The target is uroporphyrinogen-III synthase from Erythrobacteraceae, an enzyme of tetrapyrrole biosynthesis. The site considered here consists mostly of loops, bordered by helical residues, and the binder is a nanobody.

Target sequence: MTKAFAIRPEPGLSKTIAAGAARALPIAGVALFKVIPSGWTLPDLEAFDALLVGSANAFRHGGDKLSALTHLPVLAVGQTTADAARDAGFTVARVGSGGLQQVLDGIGGDFQHLLRLSGEDHVTLSSPADVQITERIVYRIGKVDLPEEVAAQLSKGALVLLHSAEAAQHFVNECNRLGVDRTHVSLCALGPRILEPVGEGWQAARAAASPNENDLLALAIAMCQE

Starting nanobody: QVQLVESGGGLVQAGGSLRLSCAASGSIFRIPVMGWYRQAPGKQREVVATSFSNGFLRYADSVKGRFTISRDNDKNTVDLQMNNLKPEDTADYYCRALEIGGTLNGKFYWGQGTQVTVSS

Computed backbone of the complex, before any changes:
Amino acid sequence: MTKAFAIRPEPGLSKTIAAGAARALPIAGVALFKVIPSGWTLPDLEAFDALLVGSANAFRHGGDKLSALTHLPVLAVGQTTADAARDAGFTVARVGSGGLQQVLDGIGGDFQHLLRLSGEDHVTLSSPADVQITERIVYRIGKVDLPEEVAAQLSKGALVLLHSAEAAQHFVNECNRLGVDRTHVSLCALGPRILEPVGEGWQAARAAASPNENDLLALAIAMCQE
Amino acid sequence: QVQLVESGGGLVQAGGSLRLSCAASGSIFRIPVMGWYRQAPGKQREVVATSFSNGFLRYADSVKGRFTISRDNDKNTVDLQMNNLKPEDTADYYCRALEIGGTLNGKFYWGQGTQVTVSS
């Protein structure tokens, strides 16, 4: 049985490992990223009428300064972010279902001055007329080196699950740095765009039929049996 | 559904004082934000003062030091004490509240307004 690895950050890494175990596919987790709080300054608090937040990480890693903002209602991208906001002492006024731009487009004149708390690599937004957005980067995603013992295992034959293009790029850079023999490594991606940065020379590189965990794991199982 | 009723408007001489009150009633689950807006003839509606959850207060620059917003969470009322009034404060004054119901999305409600006229 080819050894399978997943390299996505938490909390997704643990979920992928559990889902693999439920399908009799043992997956070893390798954290190639970590969430790092960023130094940031409180803006003029009187300038805003709401927070706009696209990730639970902003609440998990924004630090003690968040307590100065709890008066502002939160416009959350989705339920996971809304739950994190409530756990951090915030009142949630909106919960989205189709991305942060959809939340922003749906505020309809109810809010005019938004403070966006985000990560360093956040999505660019198009602001509606009469809405101003001030941004603060409160966390970043830091790269973690691939362990040498894992690189050795990869060179002996492995399957690697890829959930993002950024993870794929970092993984490839680390394989190059450590001299991993690509001809023994198969790549199993959540979607075809994830494979764009990986280049050639892999034992196999395939994307799931649809970008969901079930199809990804089904592909991984099939690839392990080859 | 929430109804907001303003009271306390009227005619006052420059330098005088007036106290506005707004009461929220109806099916109220939670009102984290209440505030006052005003609209002078020919101008857009502008924020005057806001009482946020946890007691944070915000004032428009033009009213700082002269106006005081206060809130009674038990009665769901918000008052605006307006001191040292100027003719430029002449406007219709509106109460606004953000109500967060049993659903995930909140809704804003407006009062019908109360007229404040400040004469020279």

All structures and binding outcomes here come from prediction rather than measurement. Numbering is sequential along each chain and follows no antibody scheme.

Initially, the nanobody's CDR2 lies against target E46, D49 and H71, while CDR3 meets target T91, A93 to V95, D110 and F111. Each design is built on and compared with the working design, the best so far.

## Design 1

Replacing V to A at position 33, F to V at 56, I to V at 100 and G to T at 101 is computed to be favorable, and this becomes the working design. The three smaller side chains give up contact with target P73, L45 and A93, respectively, and the pose shifts. Framework Y37 and V47 gain hydrogen bonds to target D110 and Q112, although K64 loses its salt bridge to target E46. Binder L104 and G106 now form backbone hydrogen bonds with target V92. Reduced bulk may permit this reseating, but no replacement is isolated.

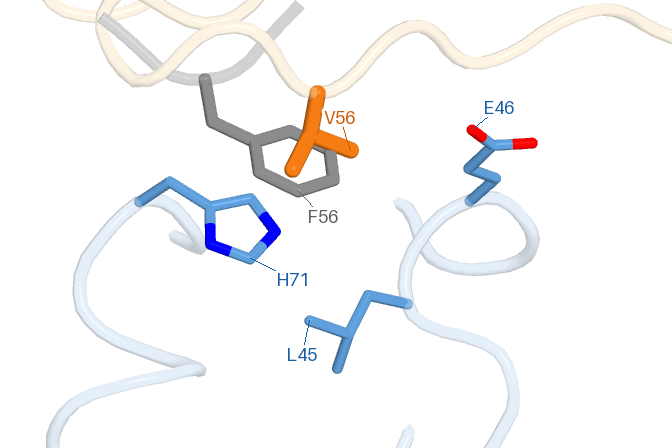
F to V at position 56, with the old side chain gray, the new one orange and target L45, E46 and H71 blue. These views use one predicted model apiece and draw its polar contacts as dashes; the description keeps to bonds found in a majority of the models.

## Design 2

With R to H at position 58, T to Q at 103 and G to S at 106, the modelled interaction gets much weaker. Binder R58 had formed a salt bridge with target D49, which the shorter, mostly neutral histidine is unlikely to reproduce. The nanobody moves elsewhere, placing H58 against target R23.

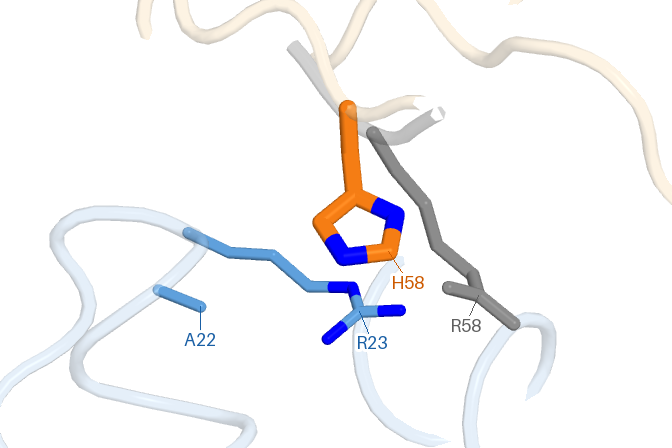
R to H at position 58 near target A22 and R23, with the old binder superimposed on the new pose.

## Design 3

The combination of N to R at position 54, R to A at 58, R to S at 96 and G to P at 106 is computed to be strongly unfavorable. No reliable pose emerges. The arginines that bonded to target D49 and D110 are gone, and proline, lacking an amide hydrogen, may disrupt pairing with target V92.

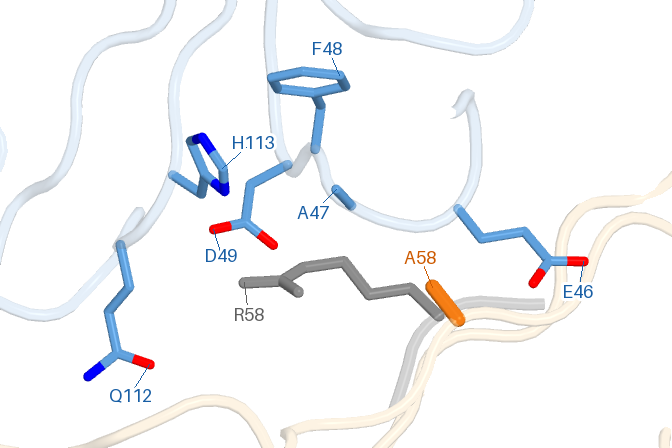
R to A at position 58, overlaid on the earlier pose beside target E46 to D49.

## Design 4

Changing N to S at position 54, V to I at 56, T to E at 103 and F to Y at 108 makes the modelled interaction much weaker. Binder N54 had hydrogen-bonded to target H71, and F108 had rested on target A93 and F111. The variant cannot be placed confidently, leaving the cause unresolved.

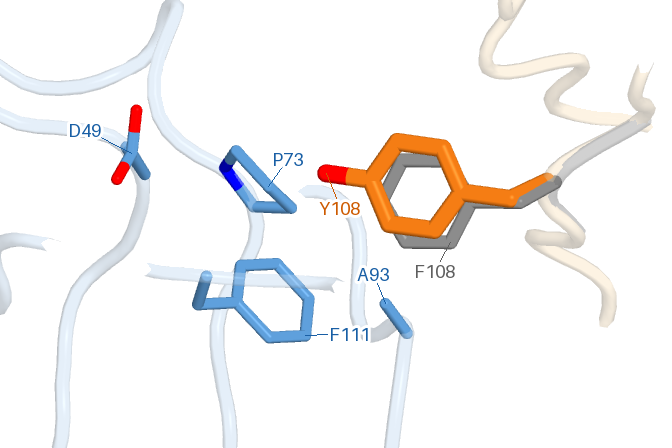
F to Y at position 108, overlaid on the earlier pose near target P73, A93 and F111.

## Design 5

Here N to A at position 54, L to G at 57, T to D at 103 and L to D at 104 are computed to be very unfavorable. Binder L104 had packed against target R86, G89 and F90, whereas neither aspartate finds a lasting contact, suggesting that charge cannot substitute for nonpolar packing. The pose shifts, breaking the Y37 and V47 bonds to target D110 and Q112.

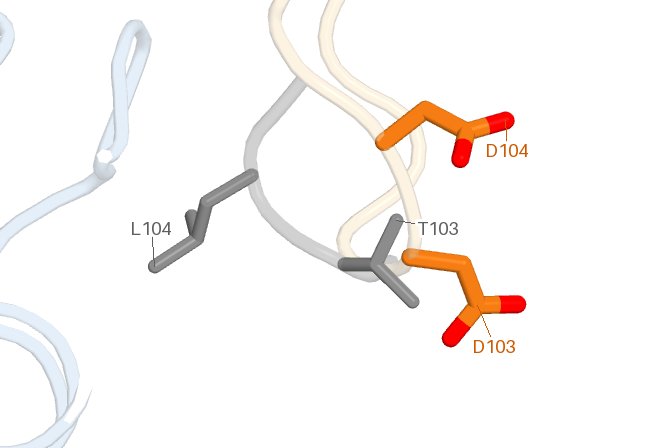
L to D at position 104 and T to D at 103, with the old binder superimposed on the new pose and no target residue within drawing range.

## Design 6

After L to N at position 57, Y to N at 59 and F to W at 108, the modelled interaction gets weaker. Tryptophan keeps target F111 but loses A93, and binder Y37 and V47 lose their hydrogen bonds. The larger ring may fit this edge of the site less well.

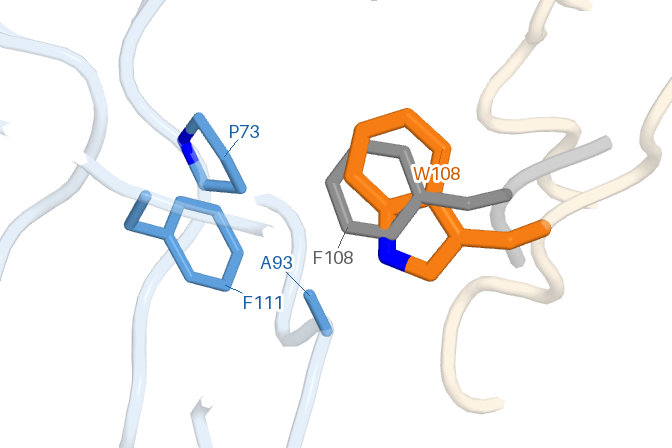
F to W at position 108 with target P73, A93 and F111.

## Design 7

Together, L to I at position 57, Y to D at 59, L to W at 98 and L to N at 104 are computed to be highly unfavorable. Binder W98 reaches beyond target P73 to T91, V92 and A93, but N104 only grazes the leucine's former partners. Both 104 and 106 lose their bonds to target V92, which the added packing apparently cannot offset.

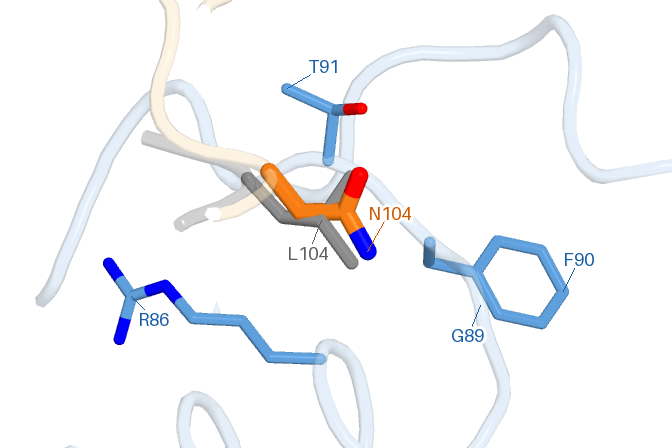
L to N at position 104 with target R86, G89, F90 and T91.

## Design 8

F to Y at position 52, R to N at 58, G to L at 106 and F to Y at 108 leave the modelled interaction far weaker. Binder F52 had lain against target H71 and L72. The nanobody now occupies another surface, with Y52 hydrogen-bonded to target R23 and Y108 to target D215.

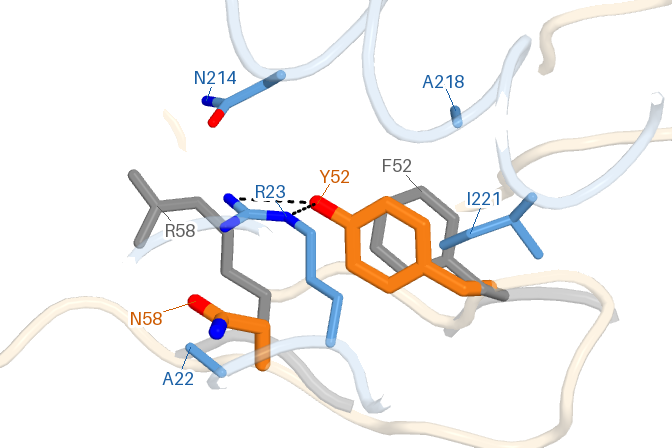
R to N at position 58 and F to Y at 52 near target A22, R23, A218 and I221, with the old binder superimposed on the new pose.

## Design 9

The replacements R to K at position 30, F to S at 52, N to K at 54 and G to A at 106 are computed to be strongly unfavorable. The pose is uncertain. Serine removes the ring beside target H71 and L72, and even alanine's methyl group might crowd the backbone pairing with target V92.

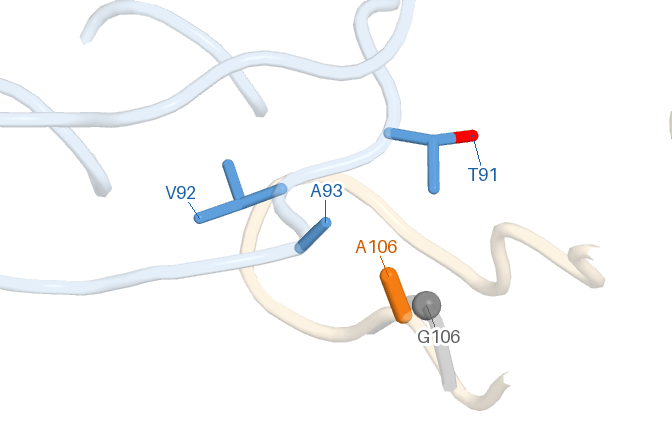
G to A at position 106, overlaid on the earlier pose beside target T91, V92 and A93.

## Design 10

With I to K at position 28, V to P at 56 and G to E at 102, the modelled interaction gets stronger, and all three are carried forward. Binder P56 adds target L45 to its contacts with E46 and H71, while R58 packs less but keeps its salt bridge. Proline may also stiffen CDR2. Binder K28 and E102 make no persistent contact, though indirect contributions remain possible.

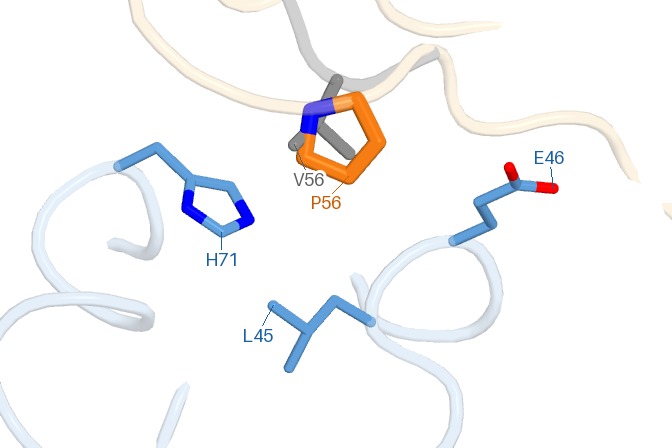
V to P at position 56 with target L45, E46 and H71.

## Design 11

Introducing F to Y at position 52, Y to F at 59, V to L at 100 and G to R at 106 makes the modelled interaction much weaker. No dependable pose results. Three replacements are conservative, but arginine adds considerable bulk where glycine had approached target V92, a plausible source of strain.

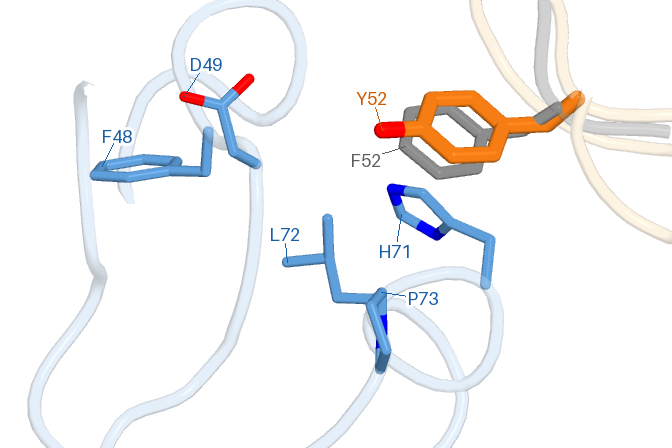
F to Y at position 52, overlaid on the earlier pose near target D49, H71 and L72.

## Design 12

R to K at position 58, T to P at 103, L to Y at 104 and N to D at 105 are computed to be very unfavorable. Placement is again uncertain. Lysine keeps the charge but may not bridge target A47 and D49 as arginine does, and the CDR3 stretch facing target R86 changes throughout.

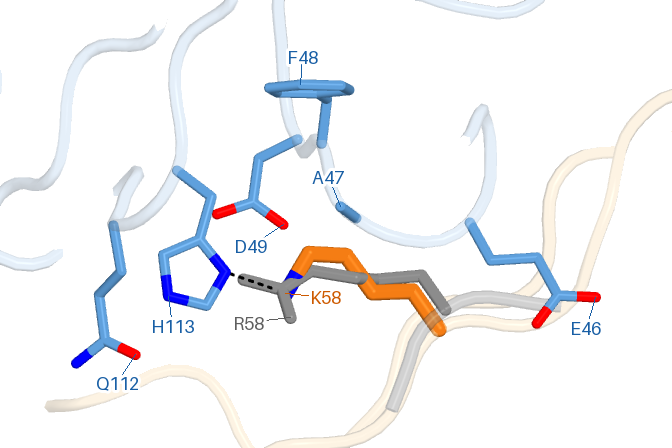
R to K at position 58 with target E46 to D49, Q112 and H113.

## Design 13

Following K to D at position 28, P to L at 56, T to G at 103 and L to T at 104, the modelled interaction gets far weaker. Binder L56 loses target L45. The short, polar T104 merely brushes target R86, giving up the leucine's packing and its bond to target V92.

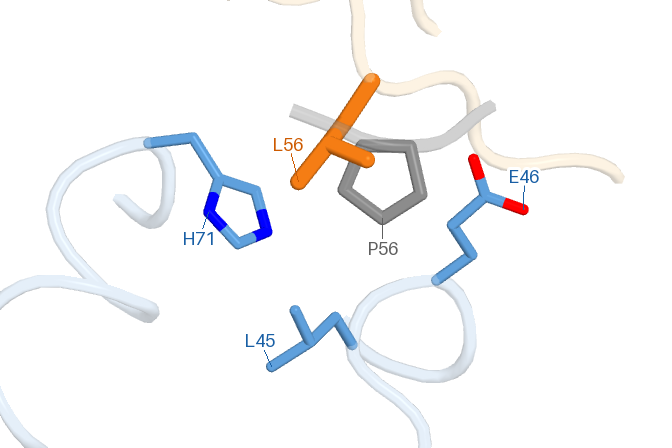
P to L at position 56 with target L45, E46 and H71.

## Design 14

Combining V to S at position 100, L to G at 104, N to Q at 105 and G to L at 106 is computed to be highly unfavorable. No pose is well defined. Exchanging leucine and glycine probably removes packing at target F90 while crowding V92, and serine offers target T91 less nonpolar surface.

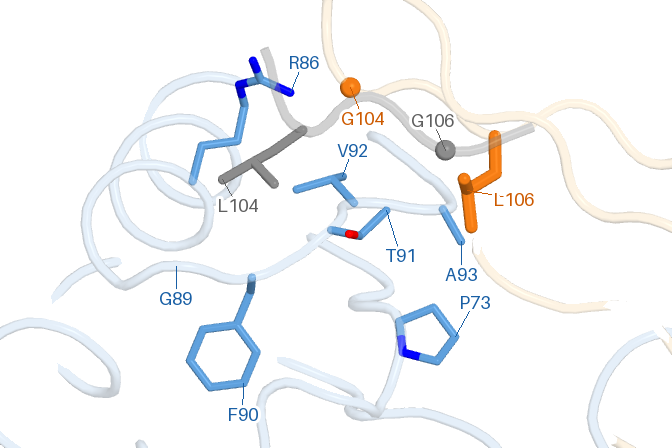
G to L at position 106 and L to G at 104 with target R86 and G89 to A93.

## Design 15

With F to M at position 52, L to E at 98, G to N at 106 and F to Y at 108, the modelled interaction gets much weaker. Without a trustworthy pose, explanations are tentative: glutamate would bring charge near nonpolar target P73, and asparagine would add bulk beside target V92.

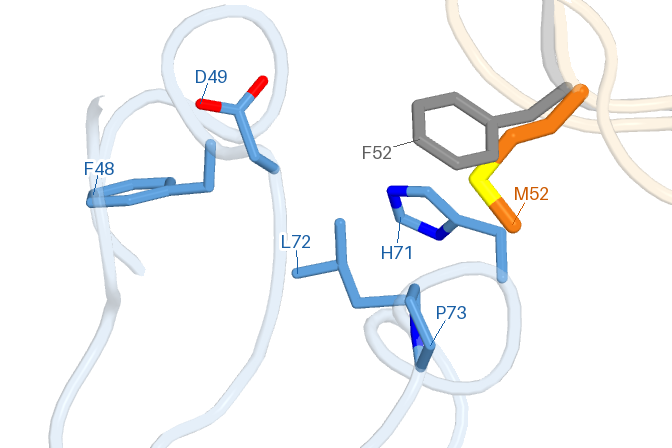
F to M at position 52, overlaid on the earlier pose near target H71, L72 and P73.

## What the predictions favor

Design 10 is the best overall, with a modelled interaction far stronger than the starting nanobody's. It carries K28, A33, P56, V100, T101 and E102.

Final sequence: QVQLVESGGGLVQAGGSLRLSCAASGSKFRIPAMGWYRQAPGKQREVVATSFSNGPLRYADSVKGRFTISRDNDKNTVDLQMNNLKPEDTADYYCRALEVTETLNGKFYWGQGTQVTVSS

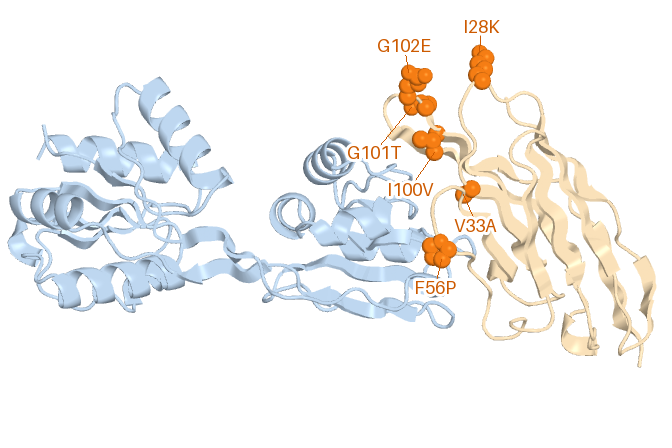
The final complex, with the target pale blue, the binder pale orange and side chains that differ from the start as orange spheres.

The predictions favor a CDR3 whose backbone pairs with target V92, using leucine at 104 to cover target R86, G89 and F90, and glycine at 106 for close approach. Binder N105 bonds to target R86, while V100 and F108 meet target T91 and F111. In CDR2, they favor phenylalanine at 52 against target H71 and L72, compact proline at 56, and arginine at 58 opposite target D49. Binder Y37, R96 and V47 complete the interface with hydrogen bonds to target D110 and Q112.

They argue against adding a side chain at 106, making 104 polar or tiny, replacing R58, or altering the rings at 52 and 108. Because every design combines several replacements, these preferences remain inferences; position 52, for example, never changes without 106.